User: The target is the heat shock protein HspQ from Alphaproteobacteria: MKTAKFSIGQVVRHRLFPFRGVIFDVDPQFANTDEWYEAIPAAVRPRKDQPFYHLLAENEDTEYIAYVSEQNLLEDESGTPMRHPQLGDLFDRTADGNYAPKSQARH

The starting binder is this nanobody: QLQLVESGGGLVQAGGSMRLSCAASGSITNYIMGWHRQAPGKQRELVAAIFADPTSYDDSVKGRFTISRDNTKNTVYLQMNSLKVEDTAVYYCARWDPFSEKYDPYWGQGTQVTVSS

Here is the predicted structure of the unmutated complex.
């Protein structure tokens, strides 16, 4: 059984490219489409047999939803607040600069 | 809104060469740029992609086609050598984020490449 390195609400950054994100879901193994995977140049395709994370992500220009393999993520210890517009809907910020899921959604 | 404009297509004899260009109205630096082609009656297929330095090619074009980019001009190129009749298709430039959850490229309008025997 593979143990995920990162947790929901944790702020992470890509090890090579300039974006950060807050984890809001985790797949134990690759669970996106073949089309998504095969669109990535082969030299940089991640292995499928690792956790993949769904991120509320942002770079210097935009905010988006990202899907990133564990091998490409590092903890982001910067403490810089995230700007993603959906973040406030799902999370409260914690004292350590990460995020905690809001309790049960109200109806 | 991002615009991608292809140019350089036309008629070429088998064995010949052709170079396609794709000018982007915005930055391409942190995105995958790719060329897809669609022959009559077939689905659109990825032919070549480039992300930073790494490239990838469909097996049918390896060694004959080369993708390259000039980030200062926001332009992507496809050099096609040793062209075959089966390379005849509309060629589309595309831009997508390799880390976006969905594969949803921005597409150009396409340029026709016709290879005659």
């Amino acid at each position: 059984m593979k143990t995920a390195k990162f947790s929901i609400g944790q702020v992470v950054r890509h090890r090579l490219f300039p974006f950060r994100g807050v984890i809001f879901d985790v797949d134990p193994q690759f669970a996106n489409t073949d089309e998504w995977y095969e669109a990535i140049p082969a030299a940089v395709r991640p292995r499928k047999d690792q956790p993949f994370y769904h991120l509320l992500a942002e770079n210097e220009d935009t905010e988006y939803i990202a899907y990133v393999s564990e091998q490409n993520l590092l903890e982001d210890e910067s403490g810089t607040p995230m700007r993603h517009p959906q973040l406030g809907d799902l999370f409260d910020r914690t004292a350590d600069g990460n995020y905690a899921p809001k309790s049960q959604a109200r109806h | 809104q991002l615009q991608l404009v292809e140019s350089g297509g036309g008629l070429v004899q088998a064995g010949g060469s052709m170079r396609l260009s794709c000018a982007a109205s915005g930055s391409i630096t942190n995105y995958i740029m790719g060329w897809h082609r669609q022959a009559p009656g077939k689905q659109r297929e990825l032919v070549a992609a480039i992300f930073a330095d790494p490239t990838s090619y469909d097996d049918s074009v390896k060694g004959r086609f080369t993708i390259s980019r000039d980030n200062t001009k926001n332009t992507v190129y496809l050099q096609m050598n040793s062209l075959k009749v089966e390379d005849t298709a509309v060629y589309y430039c595309a831009r997508w984020d390799p880390f976006s959850e969905k594969y949803d490229p921005y597409w150009g309008q396409g340029t026709q490449v016709t290879v005659s025997s």

Where do they meet?

Reply: The nanobody's CDR3 loop lies along the target strand carrying Ile65 and Tyr67, and also reaches the target's His14, Phe17 and Phe19 and its helix from Glu35 to Ala39. CDR1 and CDR2 cover the target loops around Pro18 and Pro41. Numbering runs sequentially along each chain, without an antibody scheme. Every structure and binding outcome here comes from computation rather than experiment.

User: What happens on swapping the binder's tyrosine 103 to alanine, in CDR3?

Reply: The modelled interface deteriorates sharply. Tyr103 rests against the target's Glu35, Trp36 and Ala39, and with alanine the nanobody cannot be placed reliably. A methyl group probably cannot replace a ring covering that helix. The start remains the running best.

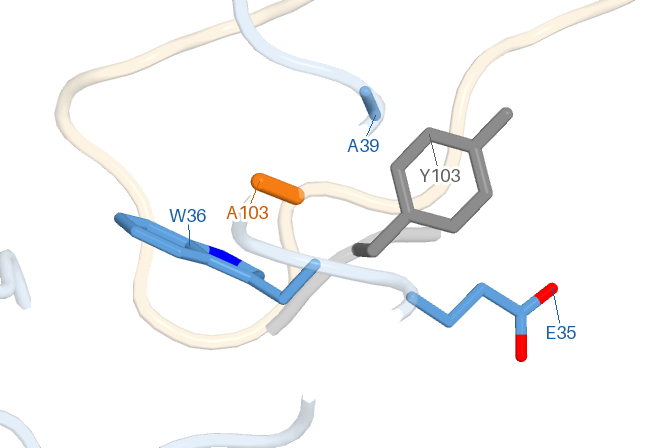
Tyrosine 103 to alanine, with the old side chain gray, the new one orange, and target Glu35, Trp36 and Ala39 blue. Dashes in these pictures mark polar contacts in a single prediction; the text counts only contacts that most of the models share.

User: And serine 56 to aspartate, in CDR2?

Reply: This is predicted to improve binding, and it becomes the running best. Asp56 keeps serine's contact with target Pro41 and adds a hydrogen bond to the backbone of Ala42. A carboxylate is a good acceptor for an exposed backbone amide, which may explain the gain.

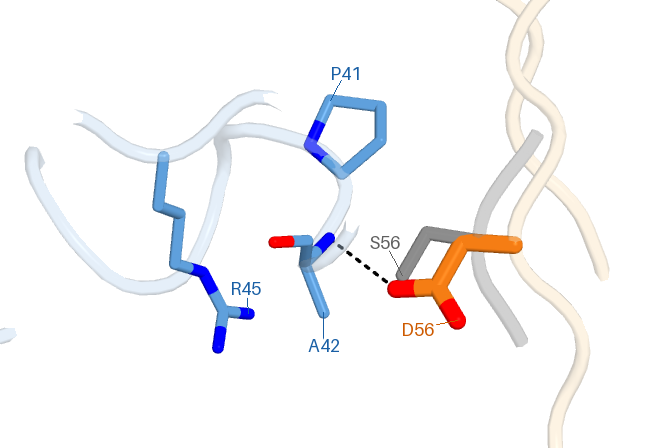
Serine 56 to aspartate, beside target Pro41, Ala42 and Arg45.

User: What about asparagine 30 to arginine, in CDR1, with aspartate 56 to alanine?

Reply: The pair is predicted to be very damaging and is dropped. Beforehand, Asn30 lies against target Phe17 and Pro18 while Asp56 bonds to target Ala42; afterwards, no dependable pose emerges. Alanine cannot make that side-chain bond and arginine may be too bulky, but their effects cannot be separated.

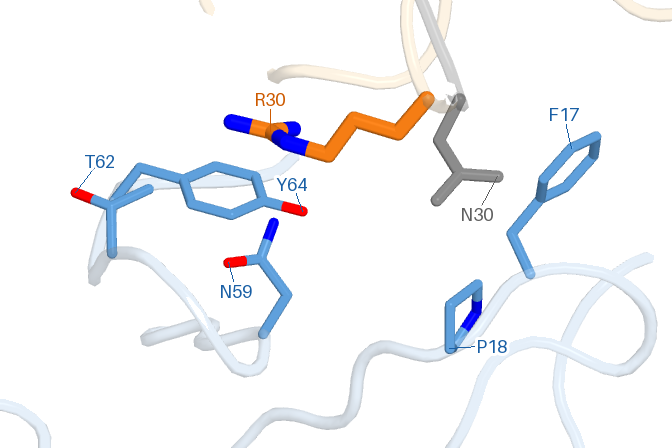
Asparagine 30 to arginine, overlaid on the earlier design's pose, near target Phe17, Pro18 and Tyr64.

User: Suppose the step is proline 54 to tyrosine, in CDR2, with aspartate 97 to asparagine, in CDR3?

Reply: The modelled interface improves, and both swaps join the running best. Pro54 meets only Val44 on the target, whereas Tyr54 spans Ala43 too. Asn97 settles against target Tyr64, which aspartate only grazes. Either the broader ring or the neutral amide could be responsible.

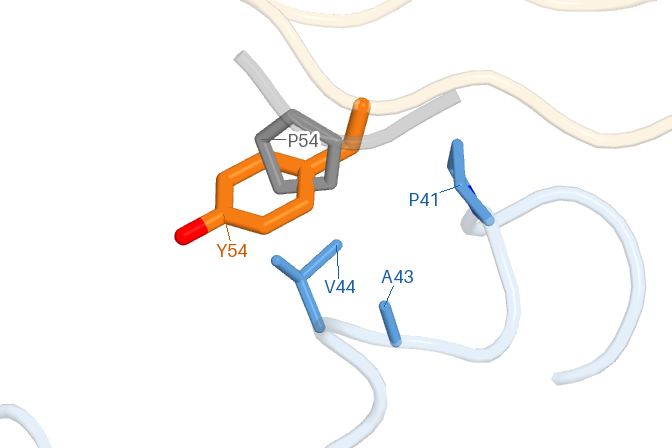
Proline 54 to tyrosine, with target Pro41, Ala43 and Val44.

User: How about phenylalanine 51 to leucine with aspartate 56 to serine, both in CDR2?

Reply: They are predicted to be tolerated, with no gain, so neither is kept. Leu51 covers target Phe17 and Pro41 as the ring does. Ser56 loses the bond to target Ala42 and a salt bridge that Asp56 now makes with target Arg45. The contacts do not explain why this costs so little.

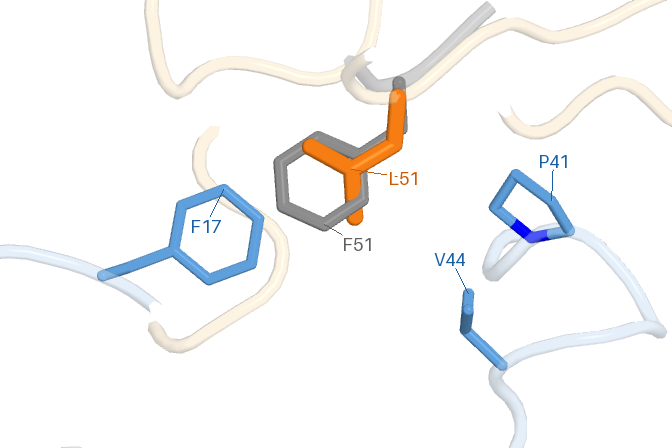
Phenylalanine 51 to leucine, among target Phe17, Pro41 and Val44.

User: And phenylalanine 51 to valine with phenylalanine 99 to proline, in CDR3?

Reply: This step is expected to reduce affinity greatly and is set aside. Val51 retains the same partners. Phe99 nestles among target His14, Phe17 and Phe19, while proline meets Phe19 and Tyr64, keeping the backbone bond to Tyr67. Although the binder's Pro98 picks up target Phe17, that aromatic cluster is probably less well filled.

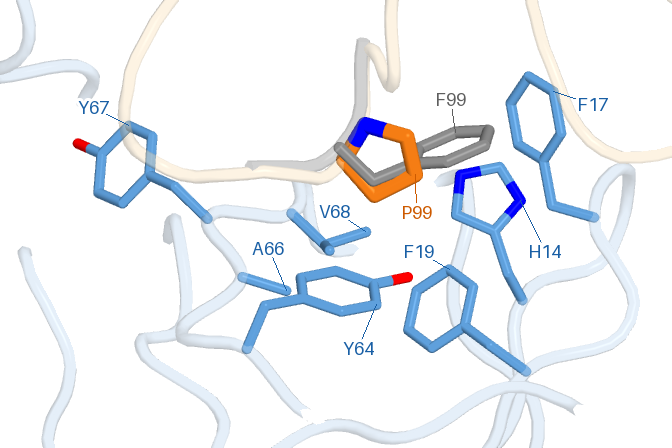
Phenylalanine 99 to proline, with target His14, Phe17, Phe19, Tyr64 and Tyr67.

User: What of isoleucine 32 to valine in CDR1, plus phenylalanine 51 to leucine and alanine 52 to asparagine in CDR2?

Reply: Together they are predicted to be advantageous, and all three enter the running best. Ile32 leans on target Ile40 and Pro41, whereas valine only skims Ala39 and Pro41. Leu51 holds target Phe17 and Pro41, and Asn52 newly brushes that phenylalanine. Nearby, Asp56 gains packing against target Ala42, and Tyr54 leaves target Ala43. These mixed shifts offer no clear cause.

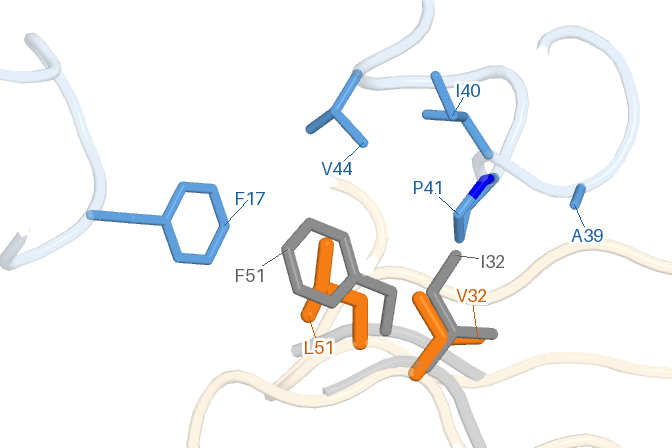
Phenylalanine 51 to leucine and isoleucine 32 to valine, near target Phe17, Ala39, Ile40 and Pro41.

User: Within CDR3, what do tryptophan 96 to tyrosine and serine 100 to threonine do?

Reply: They are predicted to impair binding, so the running best stands. Tyr96 stays on target Ala39 and adds a bond to its backbone. Thr100 preserves a backbone bond to target Trp36 and gains contact with Tyr64. However, the binder's Asn97 loses that tyrosine, and its Tyr31 loses a hydrogen bond to target Asp61. The new contacts may displace more useful ones.

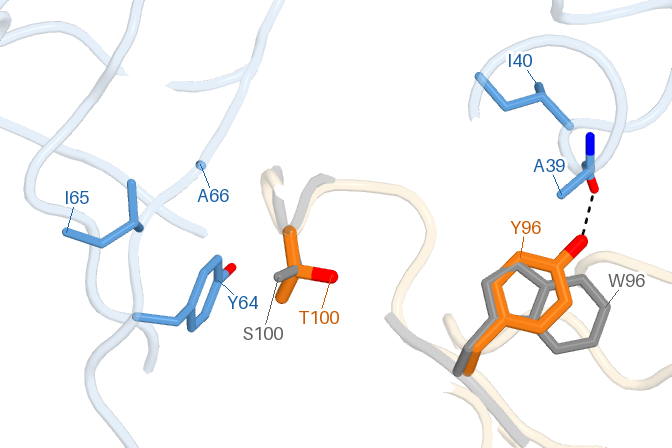
Serine 100 to threonine and tryptophan 96 to tyrosine, with target Ala39, Ile40 and Tyr64.

User: And lysine 102 to tyrosine, in the same loop?

Reply: The modelled interface is essentially unchanged, and lysine stays. Both side chains merely graze target Trp36, so the ring seems to have little to engage.

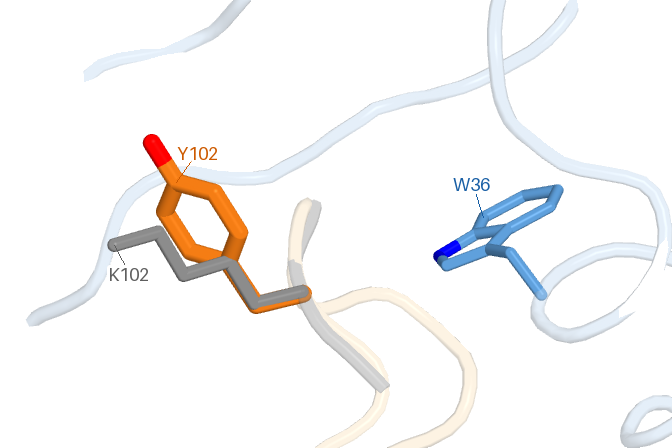
Lysine 102 to tyrosine, beside target Trp36.

User: What about asparagine 30 to histidine with glutamate 101 to leucine, in CDR3?

Reply: These are predicted to be harmless, but are not carried forward. His30 keeps target Phe17 and Pro18. Leu101 gives up glutamate's hydrogen bond to target His54 and touches Tyr67 as well as Ile65. Its backbone bonds to target Asn32 and Ile65 survive, suggesting that the main chain does much of the work.

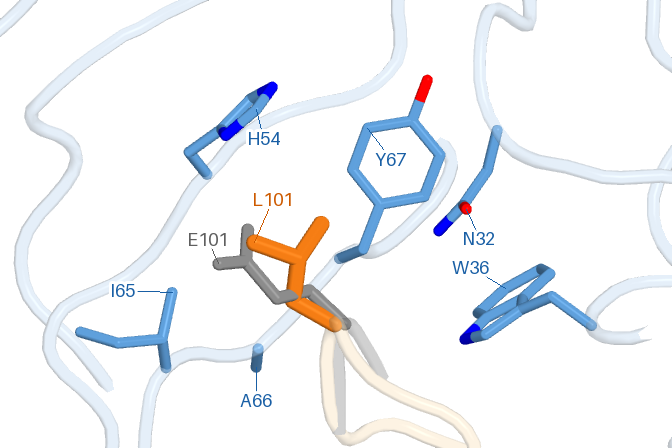
Glutamate 101 to leucine, with target Asn32, His54, Ile65 and Tyr67.

User: How does aspartate 56 to tryptophan fare alongside asparagine 97 to tyrosine?

Reply: The combination is predicted to be very harmful and is discarded. Trp56 still covers target Pro41 and Ala42 but forfeits the Ala42 hydrogen bond and Arg45 salt bridge. Tyr97 adds a bond to target Tyr64, yet the binder's Tyr31 and Leu51 lose target Asp61 and Pro41, respectively. The large rings may unsettle their neighbours, on top of the missing charge.

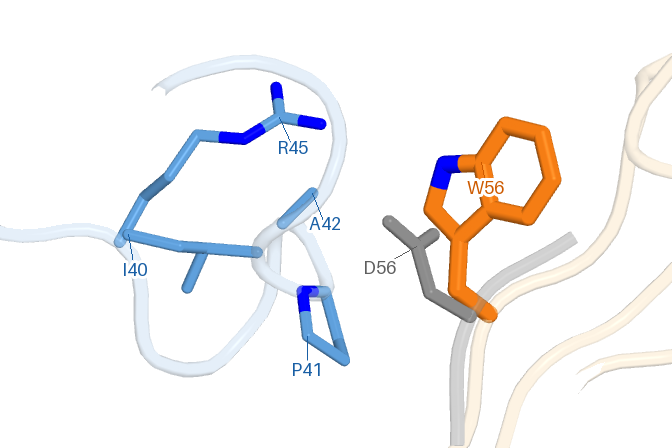
Aspartate 56 to tryptophan, near target Ile40, Pro41, Ala42 and Arg45.

User: What about proline 98 to phenylalanine alone, in CDR3?

Reply: A large drop in affinity is expected, so proline stays. Pro98 only brushes target Trp36 and Ile40, while phenylalanine presses against Phe17 and Ile40. Tyr54 regains target Ala43, but Leu51 loses target Pro41. Proline restricts the backbone, so its value may lie in shaping the loop, and the bigger ring may also crowd the site.

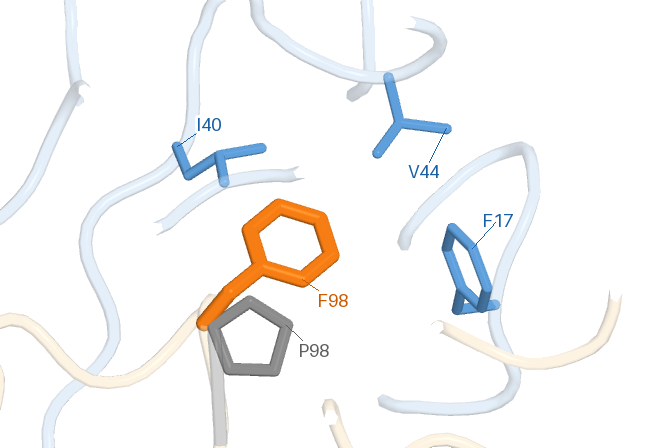
Proline 98 to phenylalanine, with target Phe17, Ile40 and Val44.

User: And tryptophan 96 to tyrosine with phenylalanine 99 to isoleucine?

Reply: The modelled interface deteriorates badly, and neither swap is kept. Tyr96 adds bonds to the target backbone at Ala39 and Ile40, while Ile99 trades target His14 for Tyr64. Glu101 gains target Tyr67, but the binder's Asn30, Tyr31 and Asp56 each lose a contact. Isoleucine branches close to the backbone and may fit the aromatic cluster poorly, though Tyr96 could share the blame.

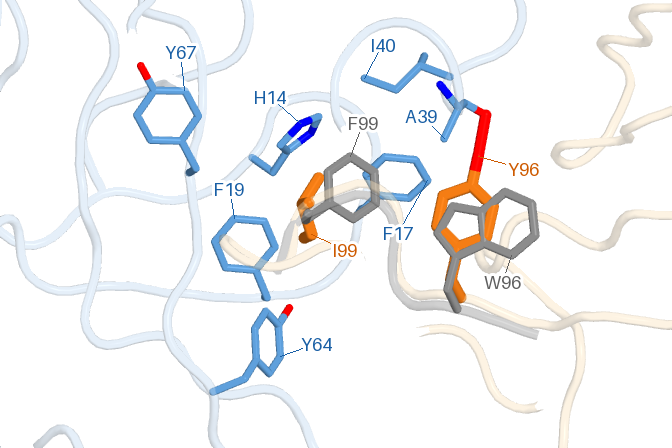
Phenylalanine 99 to isoleucine and tryptophan 96 to tyrosine, among target His14, Phe17, Phe19, Ala39 and Ile40.

User: What if the only swap is phenylalanine 99 to leucine?

Reply: Leucine is predicted to be tolerated, though the running best keeps phenylalanine. Leu99 retains target His14, Phe17 and Phe19 and the backbone bond to Tyr67, and adds Val68. Elsewhere, Val32 gains target Pro41 and Asp56 loses its packing on target Ala42. A nonpolar side chain that reaches the whole cluster apparently need not be aromatic.

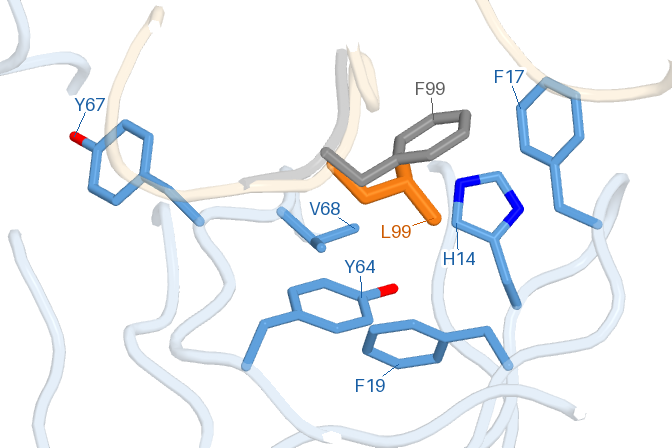
Phenylalanine 99 to leucine, with target His14, Phe17, Phe19, Tyr67 and Val68.

User: Consider tyrosine 31 to asparagine, in CDR1, with asparagine 97 to serine and phenylalanine 99 to proline.

Reply: This step is predicted to impair binding severely and is dropped. The shorter side chains at 31 and 97 no longer reach target Asp61 and Tyr64. Pro99 meets target Phe19 and Val68 but abandons His14 and Phe17. Extra packing by the binder's Trp96 and Glu101 apparently cannot compensate, though no single loss is isolated.

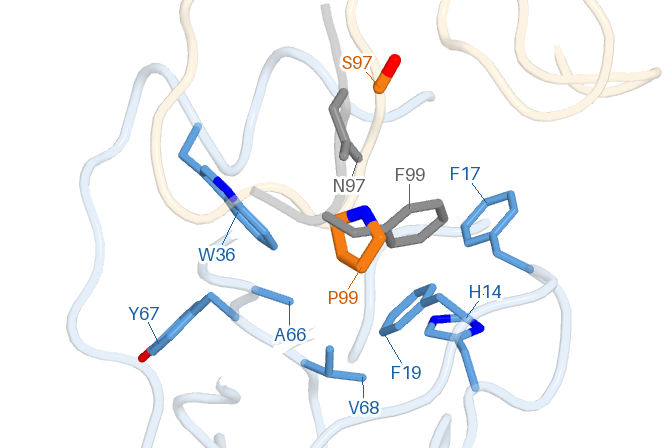
Phenylalanine 99 to proline and asparagine 97 to serine, near target His14, Phe17, Phe19 and Val68.

User: How about asparagine 30 to aspartate with aspartate 56 to arginine?

Reply: These are expected to reduce affinity steeply, leaving the running best as it is. Asp30 keeps target Phe17 and Pro18. Arg56 finds the backbone of target Glu38, but loses Ala42 and puts a positive charge near Arg45. Repulsion in place of a salt bridge is a plausible cause, and a charge at 30 may also suit its nonpolar partners poorly.

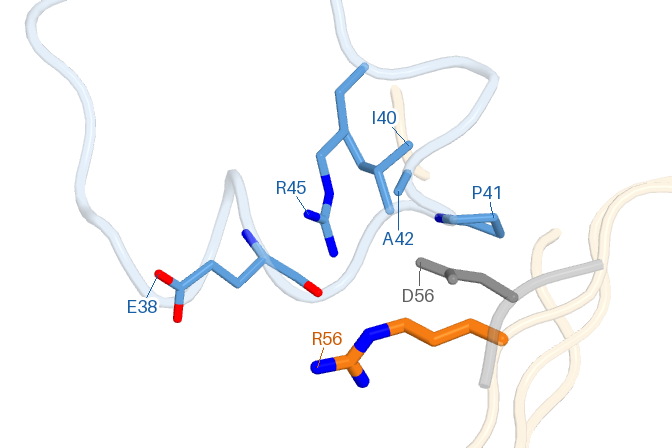
Aspartate 56 to arginine, with target Glu38, Pro41, Ala42 and Arg45.

User: And lysine 102 to proline?

Reply: Predicted binding holds level, and lysine remains. Proline likewise only skims target Trp36. Around it, Trp96 gains a bond to target Ala39, Ser100 meets target Tyr64, and Glu101 changes how it bonds to target Asn32. The loop seems able to absorb these adjustments.

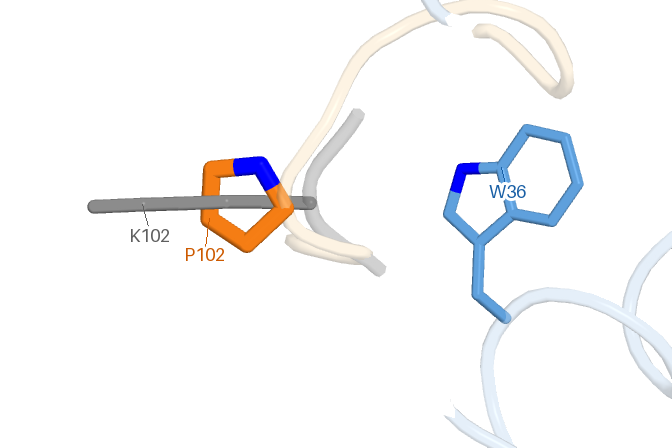
Lysine 102 to proline, next to target Trp36.

User: What follows from leucine 51 to aspartate, proline 98 to glycine and tyrosine 103 to phenylalanine?

Reply: The trio is predicted to be harmful and is not kept. Phe103 preserves the contacts with target Glu35 and Ala39. Asp51 sets a charge against the target's nonpolar Phe17 and Pro41, while Gly98 loses a faint touch on target Ile40 and may loosen the loop. Hydrogen bonds to target Asp61 and Ala42 also disappear. Any of the swaps could contribute.

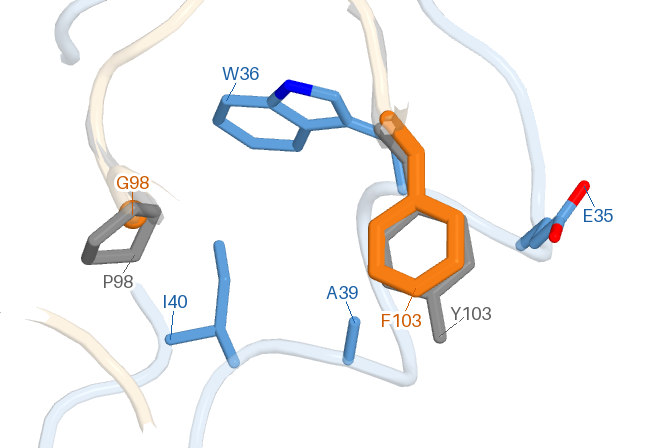
Tyrosine 103 to phenylalanine and proline 98 to glycine, with target Glu35, Trp36, Ala39 and Ile40.

User: And glutamate 101 to tyrosine with lysine 102 to arginine?

Reply: The modelled interface neither improves nor deteriorates appreciably, so the running best stands. Tyr101 loses the hydrogen bond to target His54 but lies against Asn32, His54, Ile65 and Tyr67, with both backbone bonds intact. Arg102 hardly reaches target Trp36. Both positions again look permissive.

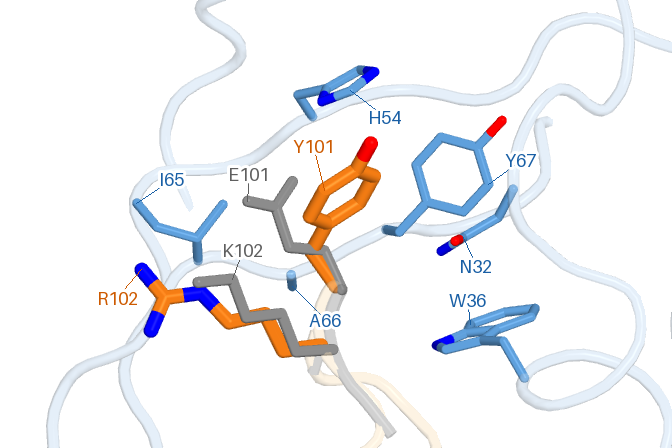
Glutamate 101 to tyrosine and lysine 102 to arginine, near target Asn32, Trp36, His54, Ile65 and Tyr67.

User: Which variant ranks highest overall?

Reply: The best of the series is: QLQLVESGGGLVQAGGSMRLSCAASGSITNYVMGWHRQAPGKQRELVAAILNDYTDYDDSVKGRFTISRDNTKNTVYLQMNSLKVEDTAVYYCARWNPFSEKYDPYWGQGTQVTVSS

It differs from the start by carrying Val32, Leu51, Asn52, Tyr54, Asp56 and Asn97. It is predicted to bind far better, and its interface is modelled with confidence.

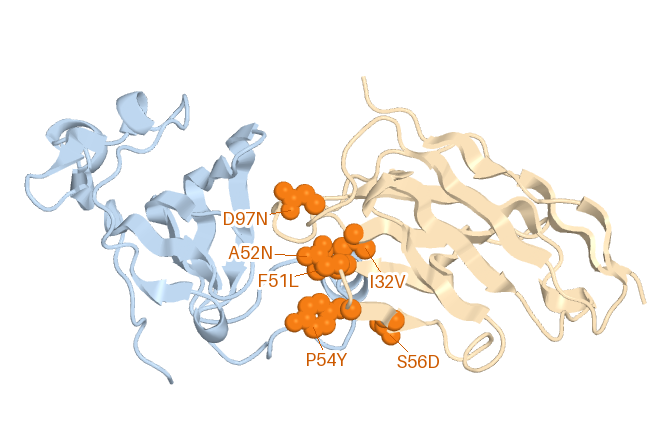
The whole final complex, with the target pale blue, the binder pale orange, and side chains that differ from the start as orange spheres.

User: So what does this target want from a binder?

Reply: In CDR3, the predictions favor phenylalanine or leucine at 99 to fill the target's His14, Phe17 and Phe19 cluster, with Tyr103 and Trp96 against the helix. Pro98 probably shapes the loop, while the backbone from 99 to 101 supplies hydrogen bonds. Side chains at 101 and 102 have room to vary.

In CDR2, they favor aspartate at 56, facing target Ala42 and Arg45, although serine is tolerated alongside the swap to Leu51. Leucine or phenylalanine suits position 51, between target Phe17 and Pro41. Tyr54 and CDR3's Asn97 are favored as a pair, on target Val44 and Tyr64. In CDR1, the best design keeps Asn30 on target Phe17 and Pro18, and Tyr31 bonded to target Asp61.

The predictions argue most directly against alanine at 103 and phenylalanine at 98. From combined swaps only, they also disfavor proline or isoleucine at 99, tyrosine at 96, a charge at 30 or 51, and alanine, tryptophan or arginine at 56. Several poorly ranked variants gain a contact at the swapped position while losing others, so each swap is best judged across the whole interface.